Scientist: One target phenylalanine sits ringed by nanobody side chains. What protein does it belong to? Here are the sequences.

Target: EIATVREQMGDVKKRIEALEASTDQHIEEKEIVVNGELVMNLLLKLDAVEGLHPSIREFRKALATELSSIQDKLDSLK

Starting nanobody: ELQLVESGGGLVQAGGSLTVSCAASGFTLDDFLTGWSRQAPGKERELVAMILLLGSINYADTVEGRFTISRDNAKNTLYLQMNSLKPEDTAMYYCVAARVLLSSSSLELNPYWGQGTQVTVSG

The two are predicted to dock like this:
């Protein structure tokens, strides 16, 4: 029922590509806000992860970096 | 039934090259955070290379420039090509795939590990 994190992140990147091609500023701002909230929600949930074995912490760090990169691209479109 | 099976380890001289493989069954690797960890005697496991969810690749500083991770989605197999090997690369190399599970309030990172394949670098 719930799209995987990979699918959600992929969808946001596709929407960023569409926004880069768009000339409608009103639609662009709305899309940036919606996608920014999605990425922020994933980052907040990721930050709340507890109890990770030390050998797994690098995965959380890497995923957070990937999400932050997507957020930076969204911010660059504002 | 989720399985990761590593192969390709062995004894190699310093400066040499070796490729290890990890075949996955019961799940699709491209839906997971995937990577290679190693554990040398007396040390904690160290994640040395990983492929992120959208395909970006990260390496530990100690192996960057020498190791190359890749994934063949058609074969559901993860590879680590190791070049310019040093004695300090001697370790058990483990394939790892971490499922990222999303709920309304949290994320979970659920790792699956292989049994490991030994790489010994003599020099």
């Amino acid at each position: 029922e719930i799209a995987t994190v990979r699918e959600q992140m992929g969808d946001v990147k596709k929407r960023i590509e569409a926004l880069e091609a768009s000339t409608d500023q009103h639609i662009e701002e709305k899309e940036i806000v919606v996608n920014g909230e999605l990425v922020m929600n994933l980052l907040l949930k990721l930050d709340a992860v507890e109890g990770l074995h030390p050998s797994i912490r690098e995965f959380r760090k890497a995923l957070a970096t990937e999400l932050s990169s997507i957020q930076d691209k969204l911010d660059s479109l504002k | 039934e989720l399985q990761l099976v590593e192969s390709g380890g062995g004894l190699v001289q310093a400066g040499g090259s070796l490729t290890v493989s990890c075949a996955a069954s019961g799940f699709t690797l491209d839906d997971f955070l995937t990577g290679w960890s190693r554990q040398a005697p007396g040390k904690e496991r160290e994640l040395v290379a990983m492929i992120l969810l959208l395909g970006s690749i990260n390496y530990a500083d100690t192996v960057e420039g020498r190791f190359t991770i890749s994934r063949d989605n058609a074969k559901n197999t993860l590879y680590l090509q190791m070049n310019s090997l040093k004695p300090e690369d001697t370790a058990m190399y483990y394939c790892v795939a971490a499922r990222v599970l999303l709920s309304s309030s949290s994320l979970e990172l659920n790792p699956y590990w292989g049994q490991g394949t030994q790489v010994t670098v003599s020099g």

Colleague: It's Phe59, on a helix of the BAG domain of Arabidopsis thaliana BAG family molecular chaperone regulator 6. All structures and binding outcomes here are computed predictions, not measurements. Numbering is sequential along each chain, without an antibody scheme, and mutations are always in the binder.

Scientist: What's the verdict on the first trial, Asp31Trp/Leu53Thr/Ser103Tyr/Leu107Gln?

Colleague: Unfavourable, with far weaker predicted binding, so the start remains the running best. Originally, Asp31 forms a salt bridge with target Arg6, Ser103 has a backbone hydrogen bond to target Lys45, and the two leucines cover target residues including Val5, Leu46 and Leu63. The variant can't be placed reliably, but losing that charge and hydrophobic cover may be the cost.

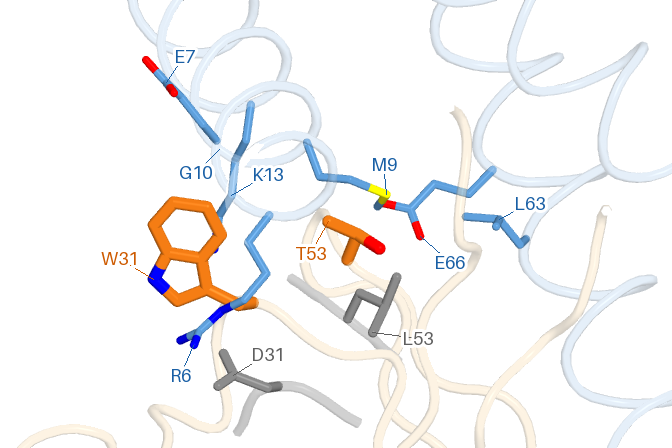
Leu53Thr and Asp31Trp, old side chains gray and new ones orange, with target residues including Arg6, Met9 and Leu63 in blue. These views use one predicted model apiece and draw its polar contacts as dashes; only those that persist from model to model count as bonds in the text.

Scientist: Assume Asp30Arg/Leu52Ala/Leu102Val is introduced. Is binding predicted to drop?

Colleague: No, it's predicted to rise sharply, making this the running best. In CDR2, Ala52 keeps touching target Glu66, while binder Gly55 gains a backbone hydrogen bond to it. In CDR3, Val102 retains target Val5, Leu42 and Lys45. Smaller side chains may let the loops settle closer, despite Arg30 facing the like charge of target Arg6, but this trial can't separate the three.

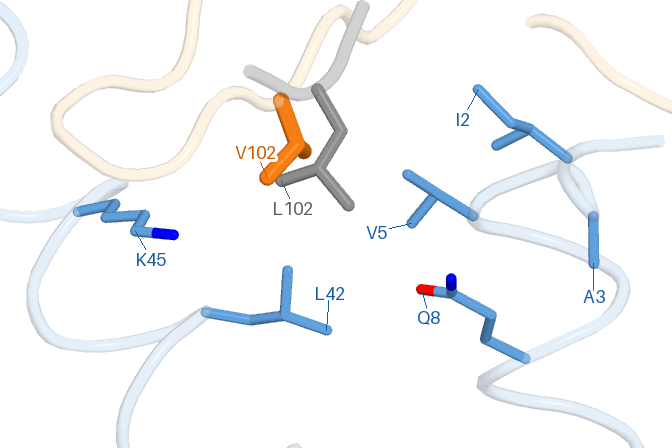
Leu102Val with target Ala3, Val5, Leu42 and Lys45.

Scientist: Would Thr34Ile/Ala98Val bind less well than the running best?

Colleague: No, slightly better by prediction, and both carry forward. Position 98 rests against target Phe59 before and after, while 34 only grazes it. Extra hydrophobic bulk plausibly fits the ring more snugly.

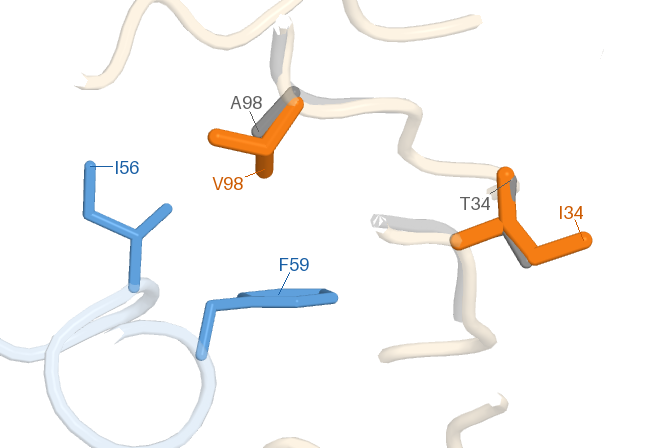
Ala98Val and Thr34Ile with target Ile56 and Phe59.

Scientist: Is Arg30Glu/Asp31Thr/Leu109Asn a gain or a loss, in your view?

Colleague: A large predicted loss, so it's set aside. It removes Asp31's salt bridge to target Arg6 and puts a polar amide where Leu109 lies against target Leu52 and Arg60. Either could hurt, though the new contacts are too uncertain to read.

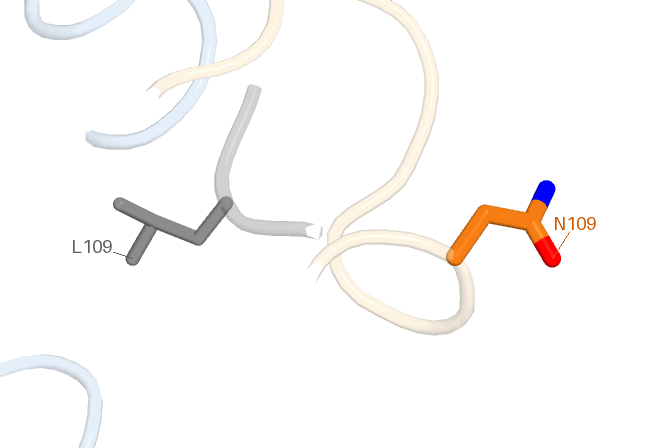
Leu109Asn, with the old binder laid onto the new pose and no target residue near enough to draw.

Scientist: What's the verdict on Ser56Thr?

Colleague: Neutral. Predicted binding is about the same, so serine stays. Both residues hydrogen-bond to target Glu66 through backbone and hydroxyl, and the added methyl seems to offer little.

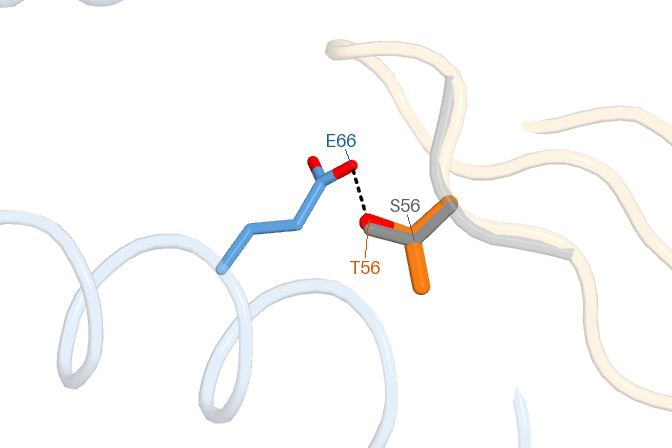
Ser56Thr with target Glu66.

Scientist: Suppose Ser56Thr/Asn58Lys/Glu108Tyr/Leu109Phe goes in. Does predicted binding drop?

Colleague: No, it's predicted to rise, and all four join the running best. Phe109 keeps target Leu52 and Arg60 and adds Leu46 and Phe59, suggesting that the ring fills this hydrophobic patch better. Lys58 leans on target Ala62, while position 108 still has no lasting contact. Binder Val100 and Val102 also gain backbone-to-backbone hydrogen bonds with target Val5 and Ala3. The credit belongs to the set, although Ser56Thr alone is neutral.

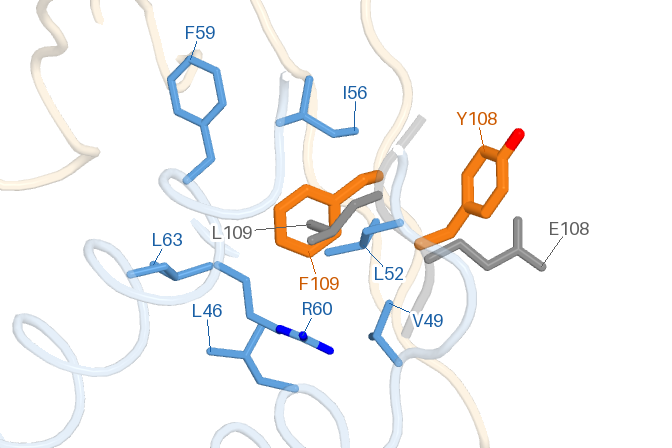
Leu109Phe and Glu108Tyr with target Leu46, Leu52, Phe59 and Arg60.

Scientist: Would the Arg99Leu variant bind less well?

Colleague: No, it's expected to bind about as well, and isn't kept. The arginine has no consistent target partner and leucine merely brushes target Thr4, so this position appears peripheral.

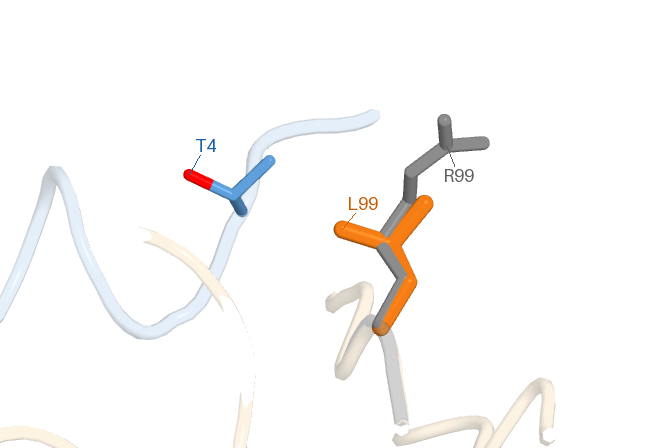
Arg99Leu with target Thr4.

Scientist: Would you call Asn110Glu a gain or a loss?

Colleague: Seemingly a slight gain in predicted binding, and it carries forward. Neither side chain holds a contact with the target, so the contacts don't explain it.

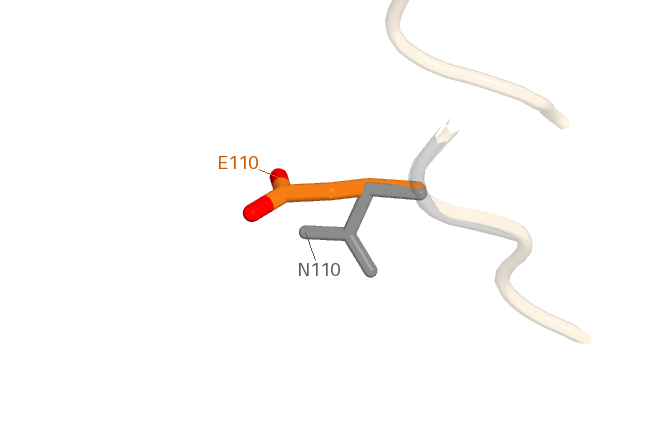
Asn110Glu, with no target residue within drawing range.

Scientist: What's the verdict on Leu107Ile?

Colleague: Neutral in the prediction, so leucine stays. Both isomers lie against target Val5, Lys45, Leu46 and Val49. Isoleucine adds target Leu42, but binder Val102 loses target Lys45, perhaps an even trade.

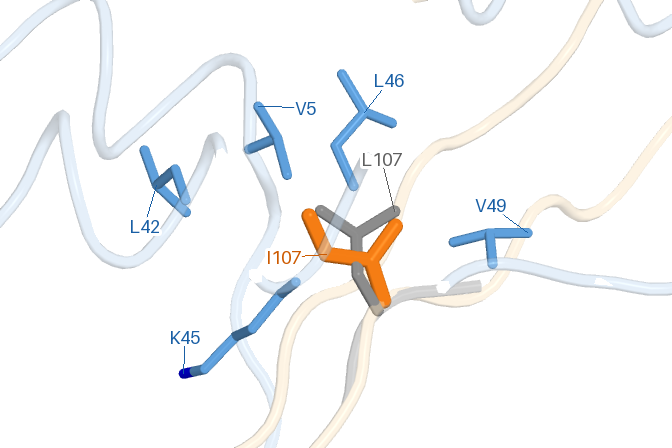
Leu107Ile with target Val5, Leu42, Lys45, Leu46 and Val49.

Scientist: Assume Arg30Ser/Leu53Phe/Val102Ala is introduced. Is binding expected to fall?

Colleague: No, it's predicted to stay level, and the running best stands. Ser30 swaps a like-charge encounter with target Arg6 for a backbone hydrogen bond, and Phe53 keeps leucine's partners. Ala102 holds its backbone bond but loses packing against target Val5, Leu42 and Lys45. These effects may cancel, or each may be small.

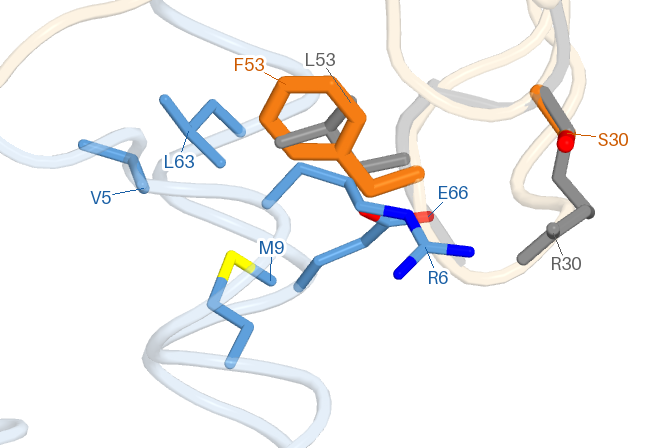
Leu53Phe and Arg30Ser with target Val5, Arg6, Met9 and Leu63.

Scientist: Would Asp31Glu/Ile34Phe/Leu107Trp bind less well than the running best?

Colleague: Yes, far less well by prediction, so it's dropped. Trp107 reaches further, to target Val12 and Leu63, and Phe34 still only skims target Phe59. Meanwhile position 31 loses its salt bridge, and binder Leu53 leaves target Val5 and Arg6. The added bulk may displace that end of the target, so new contacts come at the price of established ones.

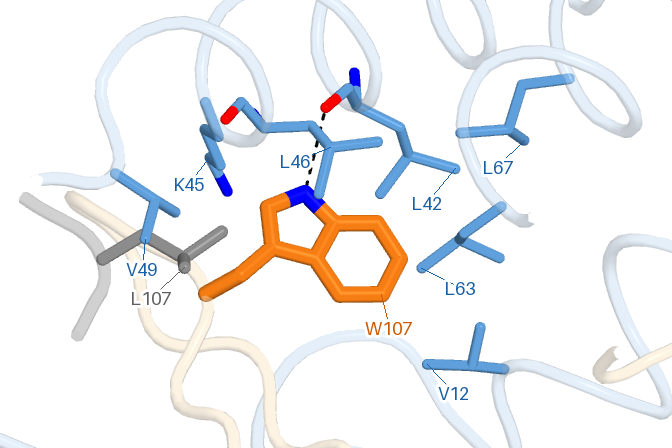
Leu107Trp with target Val12, Leu42, Leu46 and Leu63.

Scientist: Is Val102Leu a gain or a loss?

Colleague: A predicted loss, so valine stays. Leucine keeps the backbone bond, but its side chain trades target Ala3 and Val5 for Gln8, and binder Leu53 and Leu101 lose nearby contacts. It's probably too long to sit neatly beside the target's N-terminal stretch. Because this mutation stands alone, it suggests that valine contributes to the second trial's gain.

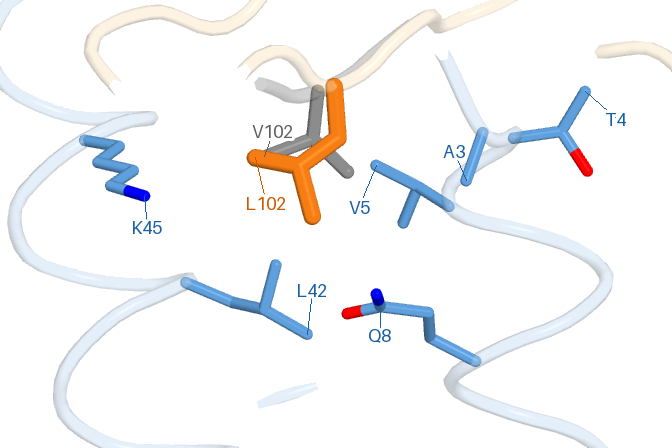
Val102Leu with target Ala3, Val5, Gln8, Leu42 and Lys45.

Scientist: What's the verdict on Asp31Glu/Leu53His/Thr56Phe/Val100Thr?

Colleague: Neutral, with predicted binding essentially unchanged, and none is kept. Here Glu31 preserves the bridge to target Arg6, so glutamate needn't break it. His53 and Thr100 both lose target Leu63. Phe56 gives up the hydroxyl bond to target Glu66 but reaches Ala62 and Thr65, and binder Lys58 gains a salt bridge with target Glu58, which may compensate.

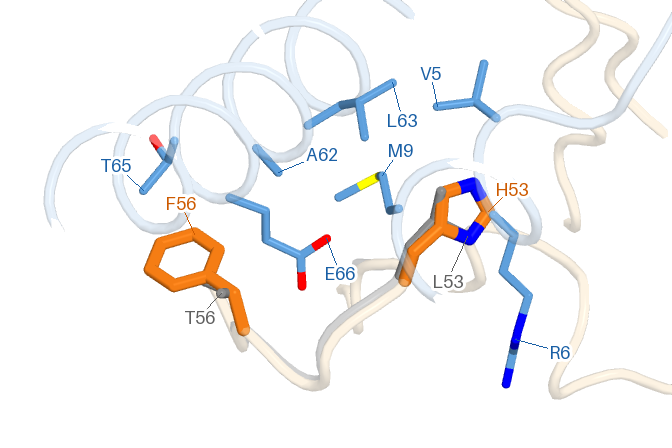
Leu53His and Thr56Phe with target Arg6, Met9, Ala62, Thr65 and Glu66.

Scientist: Suppose Leu33Ile/Gly35Met/Val102Lys is introduced. Is binding predicted to drop?

Colleague: Yes, it's predicted to drop steeply, leaving the running best in place. Leu33 rests on target Phe59 with Gly35 at its edge, where methionine might crowd the ring. Lys102 puts a long, positive side chain where valine touches target Lys45. Both explanations are tentative, since no dependable binding arrangement emerges.

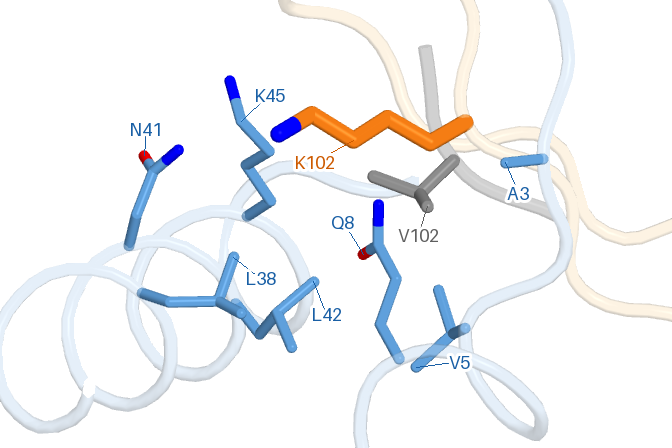
Val102Lys with target Val5, Gln8, Leu42 and Lys45.

Scientist: Would Ala52Asn/Val100Met/Ser106Gln bind less well?

Colleague: Yes, it's predicted to bind far less well, and isn't adopted. Each position keeps its target partners: Ala62 and Glu66 for 52, Val5 and Leu63 for 100, and a faint touch on Lys45 for 106. Binder Leu53 slips off target Val5, hinting at crowding by the larger residues, but the contacts don't account for so large a fall.

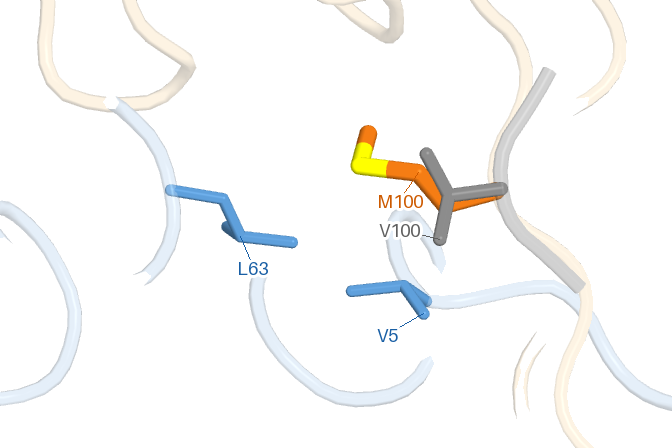
Val100Met with target Val5 and Leu63.

Scientist: Which design ranks best overall?

Colleague: The one from the Asn110Glu trial, with a confidently modelled interface and far better predicted binding than the start. It carries Asp30Arg/Thr34Ile/Leu52Ala/Ser56Thr/Asn58Lys/Ala98Val/Leu102Val/Glu108Tyr/Leu109Phe/Asn110Glu.

Its sequence is: ELQLVESGGGLVQAGGSLTVSCAASGFTLRDFLIGWSRQAPGKERELVAMIALLGTIKYADTVEGRFTISRDNAKNTLYLQMNSLKPEDTAMYYCVAVRVLVSSSSLYFEPYWGQGTQVTVSG

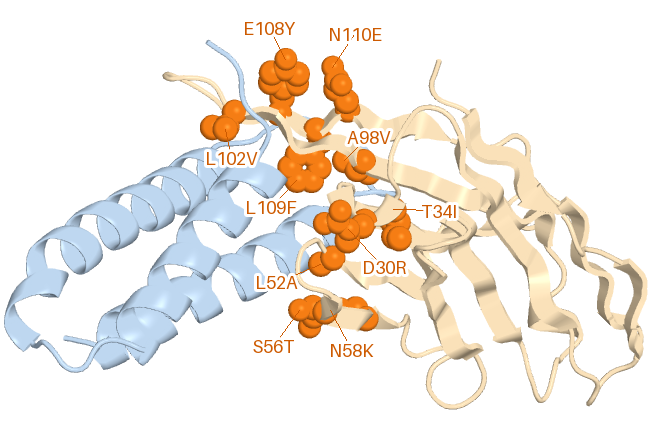
The whole final complex, target pale blue and binder pale orange, with side chains that differ from the start as orange spheres.

Scientist: So what does this target want from a binder?

Colleague: The predictions favour a hydrophobic cradle for target Phe59, built from binder Leu33, Leu47, Met50, Val96, Val98 and Phe109. In CDR3, they favour compact residues at 100 and 102, whose backbones pair with target Val5 and Ala3. Valine over leucine at 102 is the clearest single preference, while leucine and isoleucine serve equally at 107, against target Leu46 and Val49.

On the polar side, they favour an acid at 31 for target Arg6, and a CDR2 whose backbone from 53 to 56 hydrogen-bonds to target Glu66, with a small alanine at 52. The side chains at 53 and 56 have some latitude.

Variants fare poorly in the predictions when they lose the acid at 31, add bulk at 35, 52 or 100, put tryptophan at 107 or lysine at 102, or make 107 or 109 polar. Those mutations all come in combinations, so treat each as a risk to avoid rather than a proven cause.